# Side-chain preferences at a nanobody interface with an X-element protein

A leucine in a target loop, touched by five side chains of the starting nanobody, was the most distinctive residue of the site. The target was the nucleic-acid-binding protein from transposon X-element of Eumeta variegata. All structures and outcomes described here were computed, and no affinity was measured.

Target sequence: MGVAVDRMRKARGQKVVLSCSSVEDAKKIEERLKIRGADLKVAKPEMRLPTVIIRDVLRVNSDEDIVRSLRTQNRHLSEGLDWDKVRARVCYRRRARNDLECHPVLEVSPELYHRLIKAGFVYVGLQRRPVWDQSPLVQCSRCLGYGHGKRYCKEVSERCAHCGGEHTGITCRARKDGEPPKCVNCTKAGCEDTAHGAFSSECGVRAKWDDMARSKVAYC

Starting nanobody: QVQLVESGGGLVQAGDSLRLSCAASGRTSSLFYMGWFRQAPGKERERVASINLGDGSTDYADSVKGRFTISRDNAKRTLYLQMNTLKPEDTAVYYCAAVSFDLTYYWGQGTQVTVSS

A model of the two together, with the target as the first chain:
């Protein structure tokens, strides 16, 4: 092939998944595969949409207000987009430090995603706020494991994000005494480096789960 | 409850200046954000300028930056929008808006600004 393929992996059912850095490269690969292989079916996998987070948005803004603002208050994002085909939806809101604000997480079409990341900000109601990439990875706040939220967790006890013990982080004596953290997930996996909190960006197990979650997202 | 009443709109020529006022009444001590929106015929309402009443910080739409100034007079409970170097594309109904600590948006009835070429 005369195009760049970033990754190749096996998938279920005698399938191979190819990952590209651009829509143009993916289209070139698709065309070449169709020309070469009468016996080969080429299809885009079913992919999740990418997500972004808007920081410190006033909670008074409804989900509908936020999405409308993307279209109507942000011409640098919206000009030239086919809004009949573009998707933008507030999935959930993260807690902000200021009780009057929140961090909406939005699922958006790939073209809008790239425009948002390039701009790094949006106008929402009275505000101008930063926009960041949001990982699709779900980490349970009860068991600290991956792939489900607290609502669907089958574990009974909460796990401490500092030491992995069966208590809340607020009551953790190891943390209060200044003892180093111990990641419950890296400990279970038998990793050498466990000296970090379970939510740490330095966690290798988390990084592997994040990479897997992102592999199911259509960034292009 | 809070009520907002705009005034100072009118017909002006391109290049002129105009100052809008927004008188706030009622439970105005609950307000922590205020600003101005505008809506031209056939267009959606867009934010023009905002002010955080706590720290005084301001923000402006790119289309008006350097030409418009938002300010307030706490003693008179009045928000102002000074509009300099007006252009025909500034023609719109201008609305005062406020957000309270109880997470309610309050809107004025609007004042018409028309800029002729």
């Amino acid at each position: 092939m005369g195009v760049a393929v970033d990754r190749m992996r096996k998938a279920r059912g005698q399938k191979v998944v190819l990952s590209c850095s651009s829509v143009e490269d993916a289209k070139k690969i698709e065309e070449r595969l169709k020309i070469r292989g009468a016996d080969l079916k080429v299809a885009k996998p079913e992919m999740r949409l990418p997500t972004v987070i808007i920081r410190d948005v006033l909670r008074v803004n409804s989900d509908e207000d936020i999405v409308r603002s993307l279209r109507t208050q942000n011409r640098h994002l919206s000009e030239g987009l086919d809004w009949d085909k573009v998707r933008a939806r507030v999935c959930y809101r993260r807690r902000a430090r200021n009780d009057l604000e929140c961090h909406p997480v939005l699922e958006v079409s790939p073209e809008l995603y790239h425009r948002l990341i390039k701009a790094g900000f949006v106008y929402v109601g009275l505000q101008r706020r930063p926009v960041w990439d949001q990982s699709p990875l779900v980490q349970c706040s009860r068991c600290l494991g991956y792939g489900h939220g607290k609502r669907y967790c089958k574990e009974v006890s909460e796990r401490c994000a500092h030491c992995g013990g069966e208590h809340t982080g607020i009551t953790c004596r190891a943390r209060k005494d200044g003892e180093p953290p111990k990641c419950v997930n890296c400990t279970k996996a038998g990793c050498e480096d466990t000296a970090h909190g379970a939510f740490s960006s330095e966690c290798g197990v988390r990084a592997k789960w994040d990479d897997m979650a992102r592999s199911k997202v259509a960034y292009c | 409850q809070v009520q907002l009443v705009e005034s100072g709109g009118g017909l002006v020529q391109a290049g002129d200046s105009l100052r809008l006022s927004c008188a706030a009444s009622g439970r105005t001590s609950s307000l922590f954000y205020m600003g101005w929106f505008r809506q031209a015929p056939g267009k959606e309402r867009e934010r023009v300028a905002s002010i955080n009443l706590g720290d005084g910080s301001t923000d402006y739409a790119d289309s008006v930056k350097g030409r418009f100034t938002i300010s307030r007079d706490n003693a008179k409970r009045t928000l102002y929008l000074q509009m300099n170097t007006l252009k025909p594309e500034d023609t719109a109904v201008y609305y005062c808006a406020a957000v309270s600590f109880d997470l309610t948006y309050y809107w004025g009835q609007g004042t018409q600004v028309t800029v002729s070429s």

Numbering ran sequentially along each chain rather than by an antibody convention. The target's Leu126 was surrounded by binder residues Tyr33, Phe37, Arg47, Ser50 and Tyr105. Nearby, the binder's CDR1 and CDR3 loops covered a hydrophobic patch formed by target Leu58, Val60 and Leu100, while binder Asp59 lay against target Arg128. Each candidate added one mutation to the running best, initially the starting nanobody, and was compared with it.

## The CDR3 edge and CDR1

With T104D, predicted binding was essentially unchanged. Both threonine and aspartate only grazed target Val60, which suggested that this CDR3 position was peripheral enough to tolerate a charge. A hydrogen bond from binder Asp62 to target Tyr123 disappeared without evident cost. The mutation was not retained.

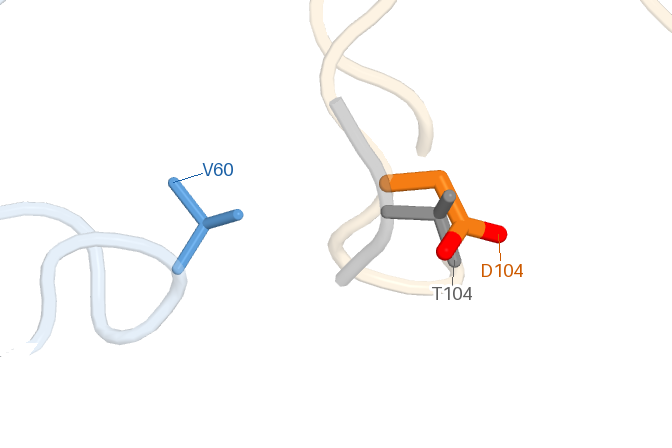
T104D beside target Val60, with the old side chain in gray, the new one in orange and the target in blue. These views use one predicted model apiece and draw its polar contacts as dashes; the text counts only contacts that most of the models share.

Y33V, in CDR1, was predicted to disfavor binding. Tyr33 had rested against target Leu58 and Leu126, whereas valine reached only Leu126, and the bond from binder Asp62 to target Tyr123 was again absent. Valine was probably too short to span both leucines, and tyrosine stayed.

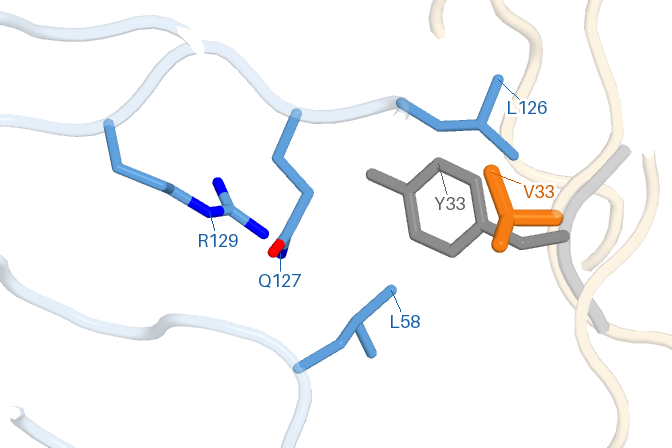
Y33V with target Leu58, Leu126, Gln127 and Arg129.

The M34F variant looked like a better binder in the prediction and became the running best. Neither side chain did more than brush target Leu126. Elsewhere, binder Arg47 gained a hydrogen bond to the Leu126 backbone, while binder Glu44 lost its salt bridge to target Arg71 and binder Asp62 its bond to target Tyr123. Position 34 usually faces a nanobody's core, so the ring may have acted indirectly by adjusting the binding surface.

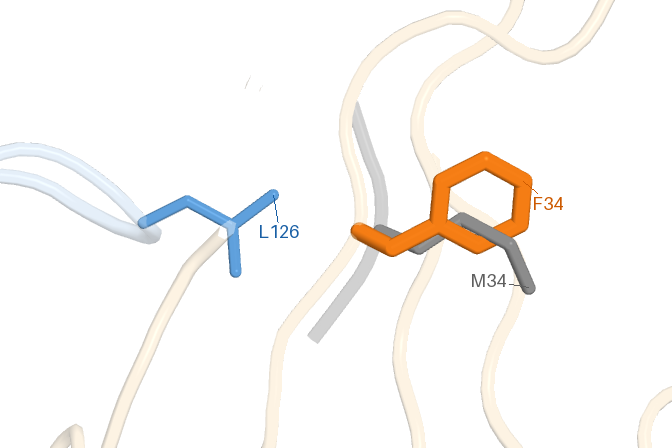
M34F with target Leu126.

With Y33N, predicted binding weakened greatly, and the mutation was discarded. In the running best, Tyr33 lay against target Leu58, Leu126 and Gln127. The asparagine variant could not be placed reliably on the target, so its contacts were unknown, but a small polar amide was plausibly a poor substitute for a ring over two leucines.

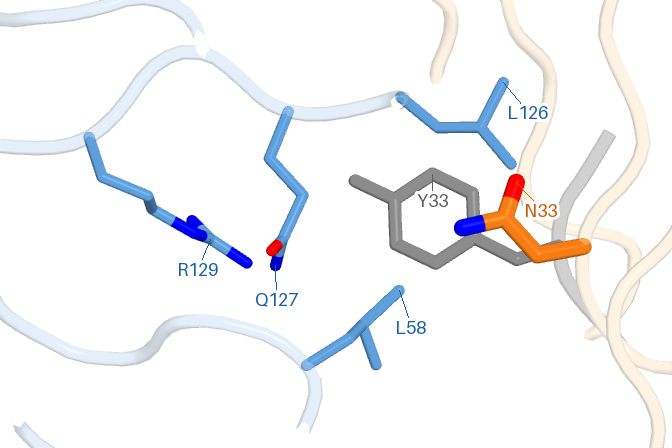
Y33N with target Leu58, Leu126, Gln127 and Arg129.

## CDR3 around target Val60

L103V disfavored binding in the model and was not kept. Valine touched target Arg59 and Val60 just as leucine had, so the contacts alone did not explain the decline. The shorter, branched side chain may have fitted less closely against the same partners.

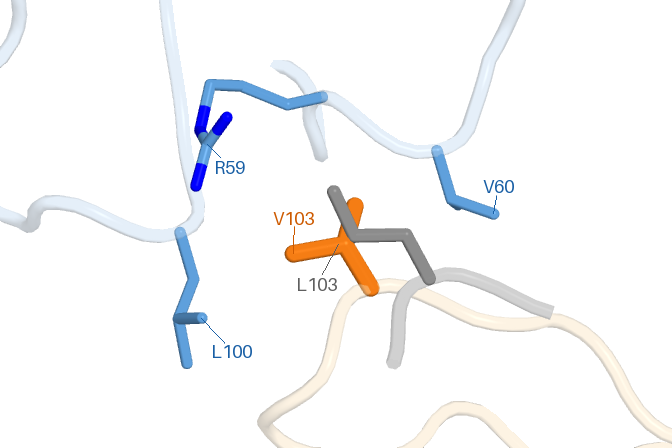
L103V with target Arg59, Val60 and Leu100.

The Y105F variant was predicted to bind neither better nor worse than the running best, which kept its tyrosine. Phenylalanine preserved the packing against target Val60 and Leu126 but gave up a hydrogen bond to the Leu126 backbone. The hydroxyl therefore seemed to add little, perhaps because burying it cost comparable bonds to water.

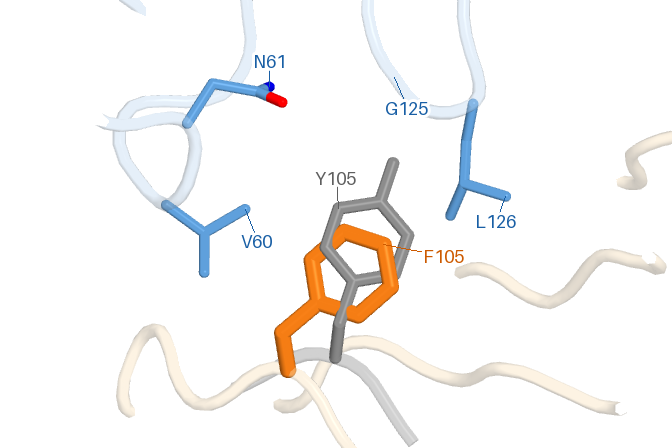
Y105F with target Val60, Asn61, Gly125 and Leu126.

With V99T, computed binding weakened, and valine was retained. Val99 had sat against target Val60, whereas threonine only skimmed Leu58, Val60 and Leu126. Binder Arg47 and Tyr105 both lost their hydrogen bonds to the Leu126 backbone, although Tyr105 gained one to target Asn61 and binder Glu44 regained its salt bridge to target Arg71. Since threonine is close to valine in size, the likely cause was a hydroxyl replacing a methyl group in nonpolar surroundings.

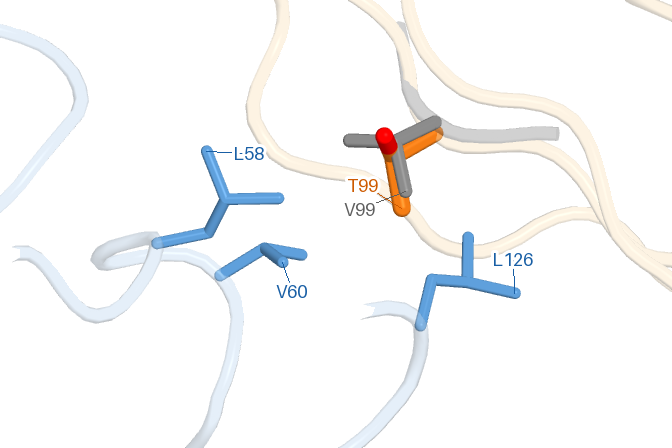
V99T with target Leu58, Val60 and Leu126.

## The surface over target Leu58 and Leu100

Y33V, now in the Phe34 background, was again predicted to disfavor binding and was set aside. Of tyrosine's target partners, valine kept Leu126 but lost Leu58 and Gln127. The agreement between backgrounds supported a need for reach at this position.

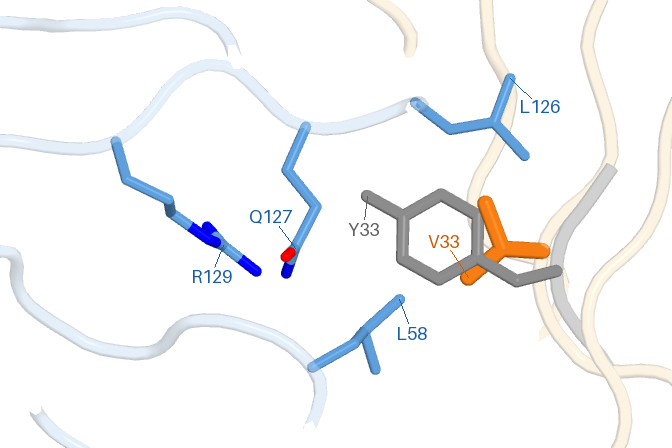
Y33V with target Leu58, Leu126, Gln127 and Arg129.

The F32T variant looked like a worse binder in the model and was dropped. Phe32 had bridged target Leu58 and Leu100, while threonine made no consistent contact. Binder Leu103 picked up Leu100, but binder Arg47 lost its bond to the target Leu126 backbone. Among the binder's other charged residues, Glu44 paired with target Arg71, Lys43 approached the similarly charged target Arg75, and Lys65 moved away from target Arg128. Loss of the ring's hydrophobic cover was the simplest explanation.

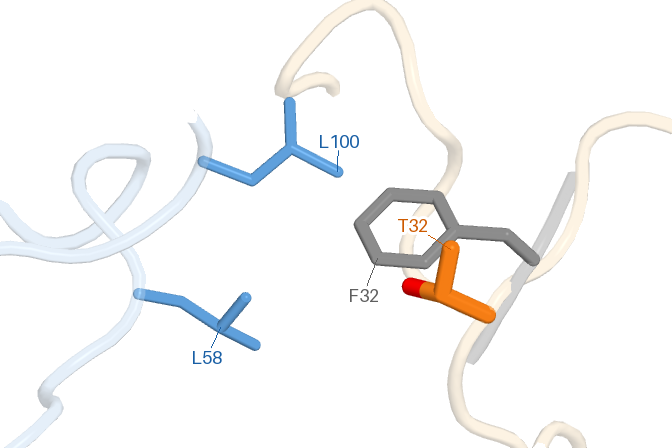
F32T with target Leu58 and Leu100.

With F101R, predicted binding improved, and this candidate became the running best. Arginine kept phenylalanine's contact with target Leu100, presumably through its aliphatic stem. Elsewhere, binder Asp59 formed a salt bridge with target Arg128, although the positive binder Arg47 also came close to that residue. The bridge may have contributed, but Arg101 made none of its own, and its local contacts did not explain the gain.

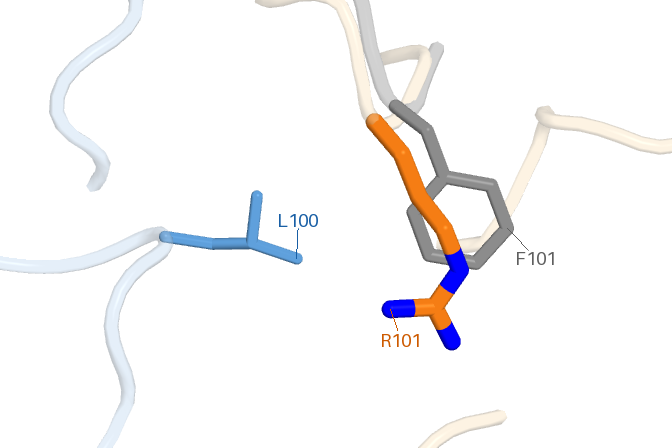
F101R with target Leu100.

## The CDR loops around target Leu126 and Val60

S50Y, in CDR2, was predicted to disfavor binding and was not adopted. Ser50 had both touched target Leu126 and hydrogen-bonded to its backbone, and tyrosine kept only the packing. Binder Tyr33 lost Leu126 and bonded to target Glu101, while binder Arg47 moved away from target Arg128. The bulky ring seemed to have sacrificed a well-placed bond and displaced a neighbor.

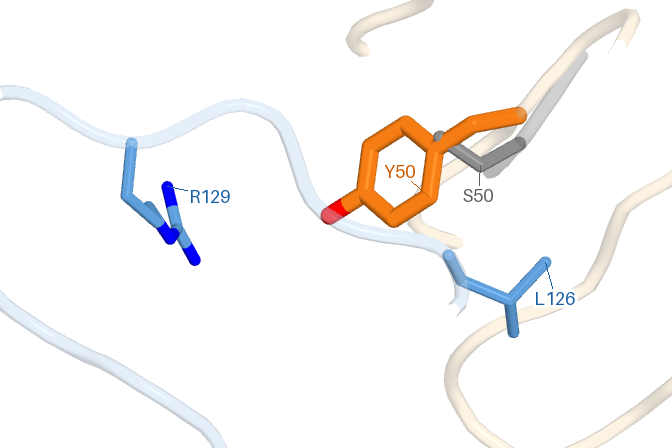
S50Y with target Leu126 and Arg129.

The Y105S variant looked like a far worse binder in the prediction and was discarded. Serine scarcely reached target Val60 and lost both the packing and the hydrogen bond at target Leu126. Binder Leu103 also came off Val60, and target Arg128 lost its salt bridge to binder Asp59 and its proximity to binder Arg47. Set beside the neutral Y105F, this pointed to the ring as the important feature.

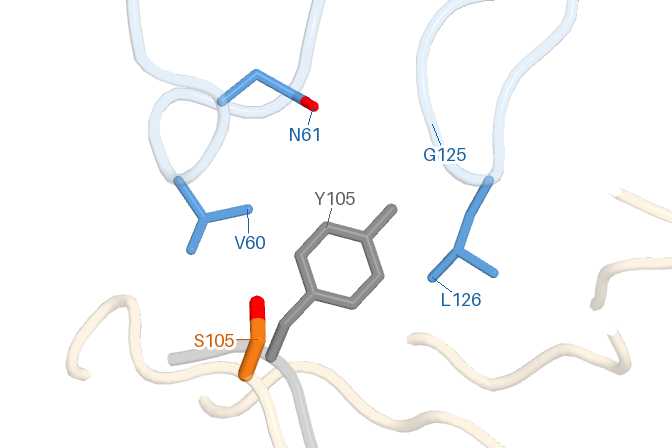
Y105S with target Val60, Asn61, Gly125 and Leu126.

With V99F, predicted binding weakened sharply, so valine remained. Valine had fitted against target Val60, but the phenylalanine variant yielded no dependable arrangement of the complex. Crowding was a plausible cause, and together with V99T the result suggested a space suited to a side chain both small and nonpolar.

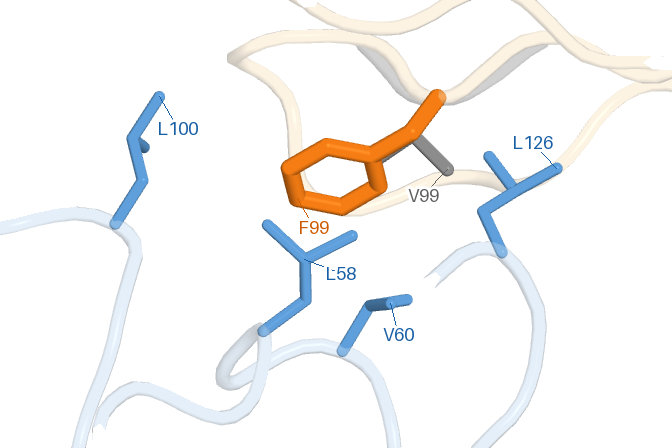
V99F with target Leu58, Val60, Leu100 and Leu126.

L103F had a roughly neutral influence on modelled binding and was not carried forward. Phenylalanine maintained leucine's contacts with target Arg59 and Val60 and added Leu100. Given the decline with valine, this position appeared to need about the reach of leucine, with no clear return on further bulk.

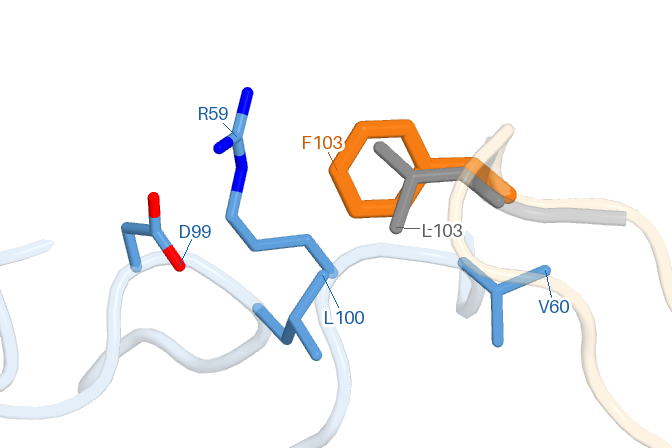
L103F with target Arg59, Val60, Asp99 and Leu100.

The Y33F variant was expected to bind about as well as the running best, which stayed as it was. Phenylalanine reproduced tyrosine's contacts with target Leu58, Leu126 and Gln127. Since valine and asparagine had both fared worse, the broad ring seemed to matter more than the hydroxyl.

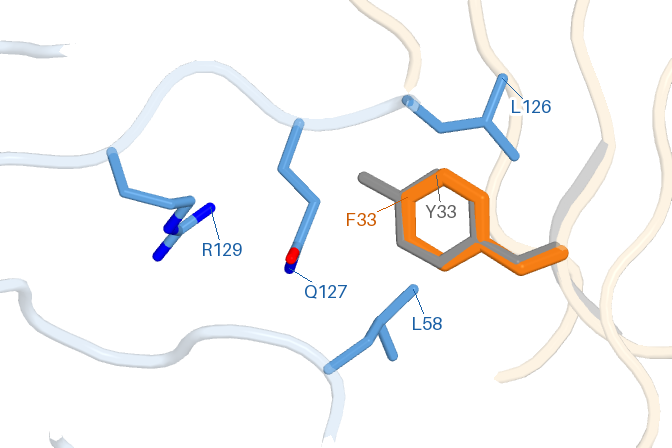
Y33F with target Leu58, Leu126, Gln127 and Arg129.

With S50G, computed binding weakened severely, and serine was kept. Glycine removed the side chain at a position that had touched target Leu126 and bonded to its backbone, and no trustworthy placement of the binder emerged. Both mutations here were consistent with a need for that bond, although glycine may also have loosened CDR2.

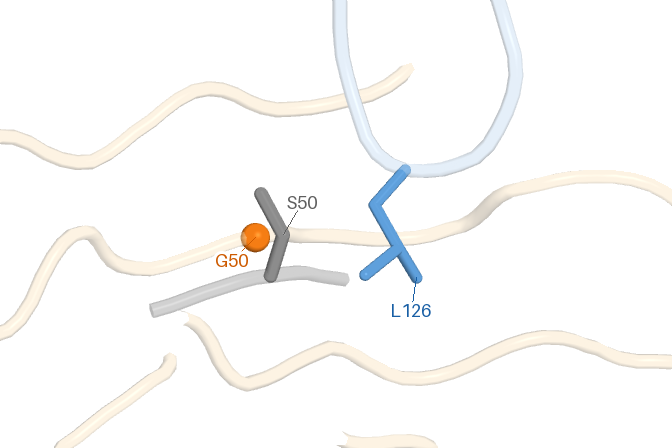
S50G with target Leu126.

## The interface as a whole

The best design overall carried M34F and F101R. It was predicted to bind far better than the starting nanobody, although confidence in its modelled interface was only moderate.

Final nanobody: QVQLVESGGGLVQAGDSLRLSCAASGRTSSLFYFGWFRQAPGKERERVASINLGDGSTDYADSVKGRFTISRDNAKRTLYLQMNTLKPEDTAVYYCAAVSRDLTYYWGQGTQVTVSS

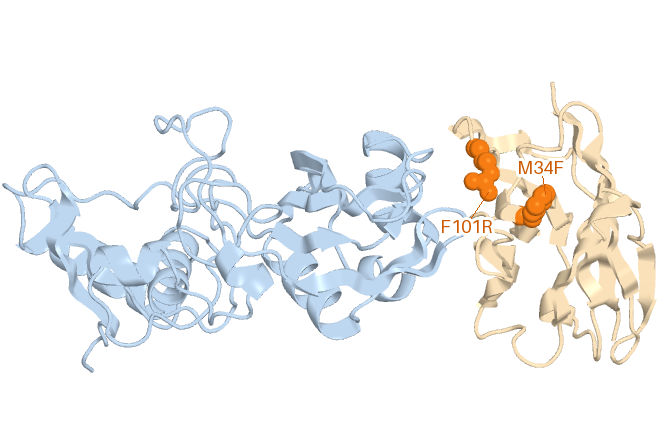
The final complex, with the target in pale blue, the binder in pale orange and the side chains introduced by M34F and F101R as orange spheres.

The predictions favored a binder that covered the target's Leu58, Val60, Leu100 and Leu126 with nonpolar side chains of suitable size. This meant aromatic rings at binder positions 32, 33 and 105, with tyrosine or phenylalanine serving at the latter two, a compact valine at 99, and leucine or phenylalanine at 103. They also favored serine at 50, bonded to the target Leu126 backbone, along with Phe34 and Arg101, whose benefits may have been indirect. In the final model, binder Phe37 and Arg47 helped enclose target Leu126, and binder Asp59 and Asp62 formed salt bridges with target Arg128, although none of these positions was mutated.

The changes to avoid, according to the predictions, were replacing the rings at binder positions 32, 33 or 105 with small side chains, shortening Leu103, making position 99 polar or bulky, and exchanging Ser50 for either a large ring or glycine.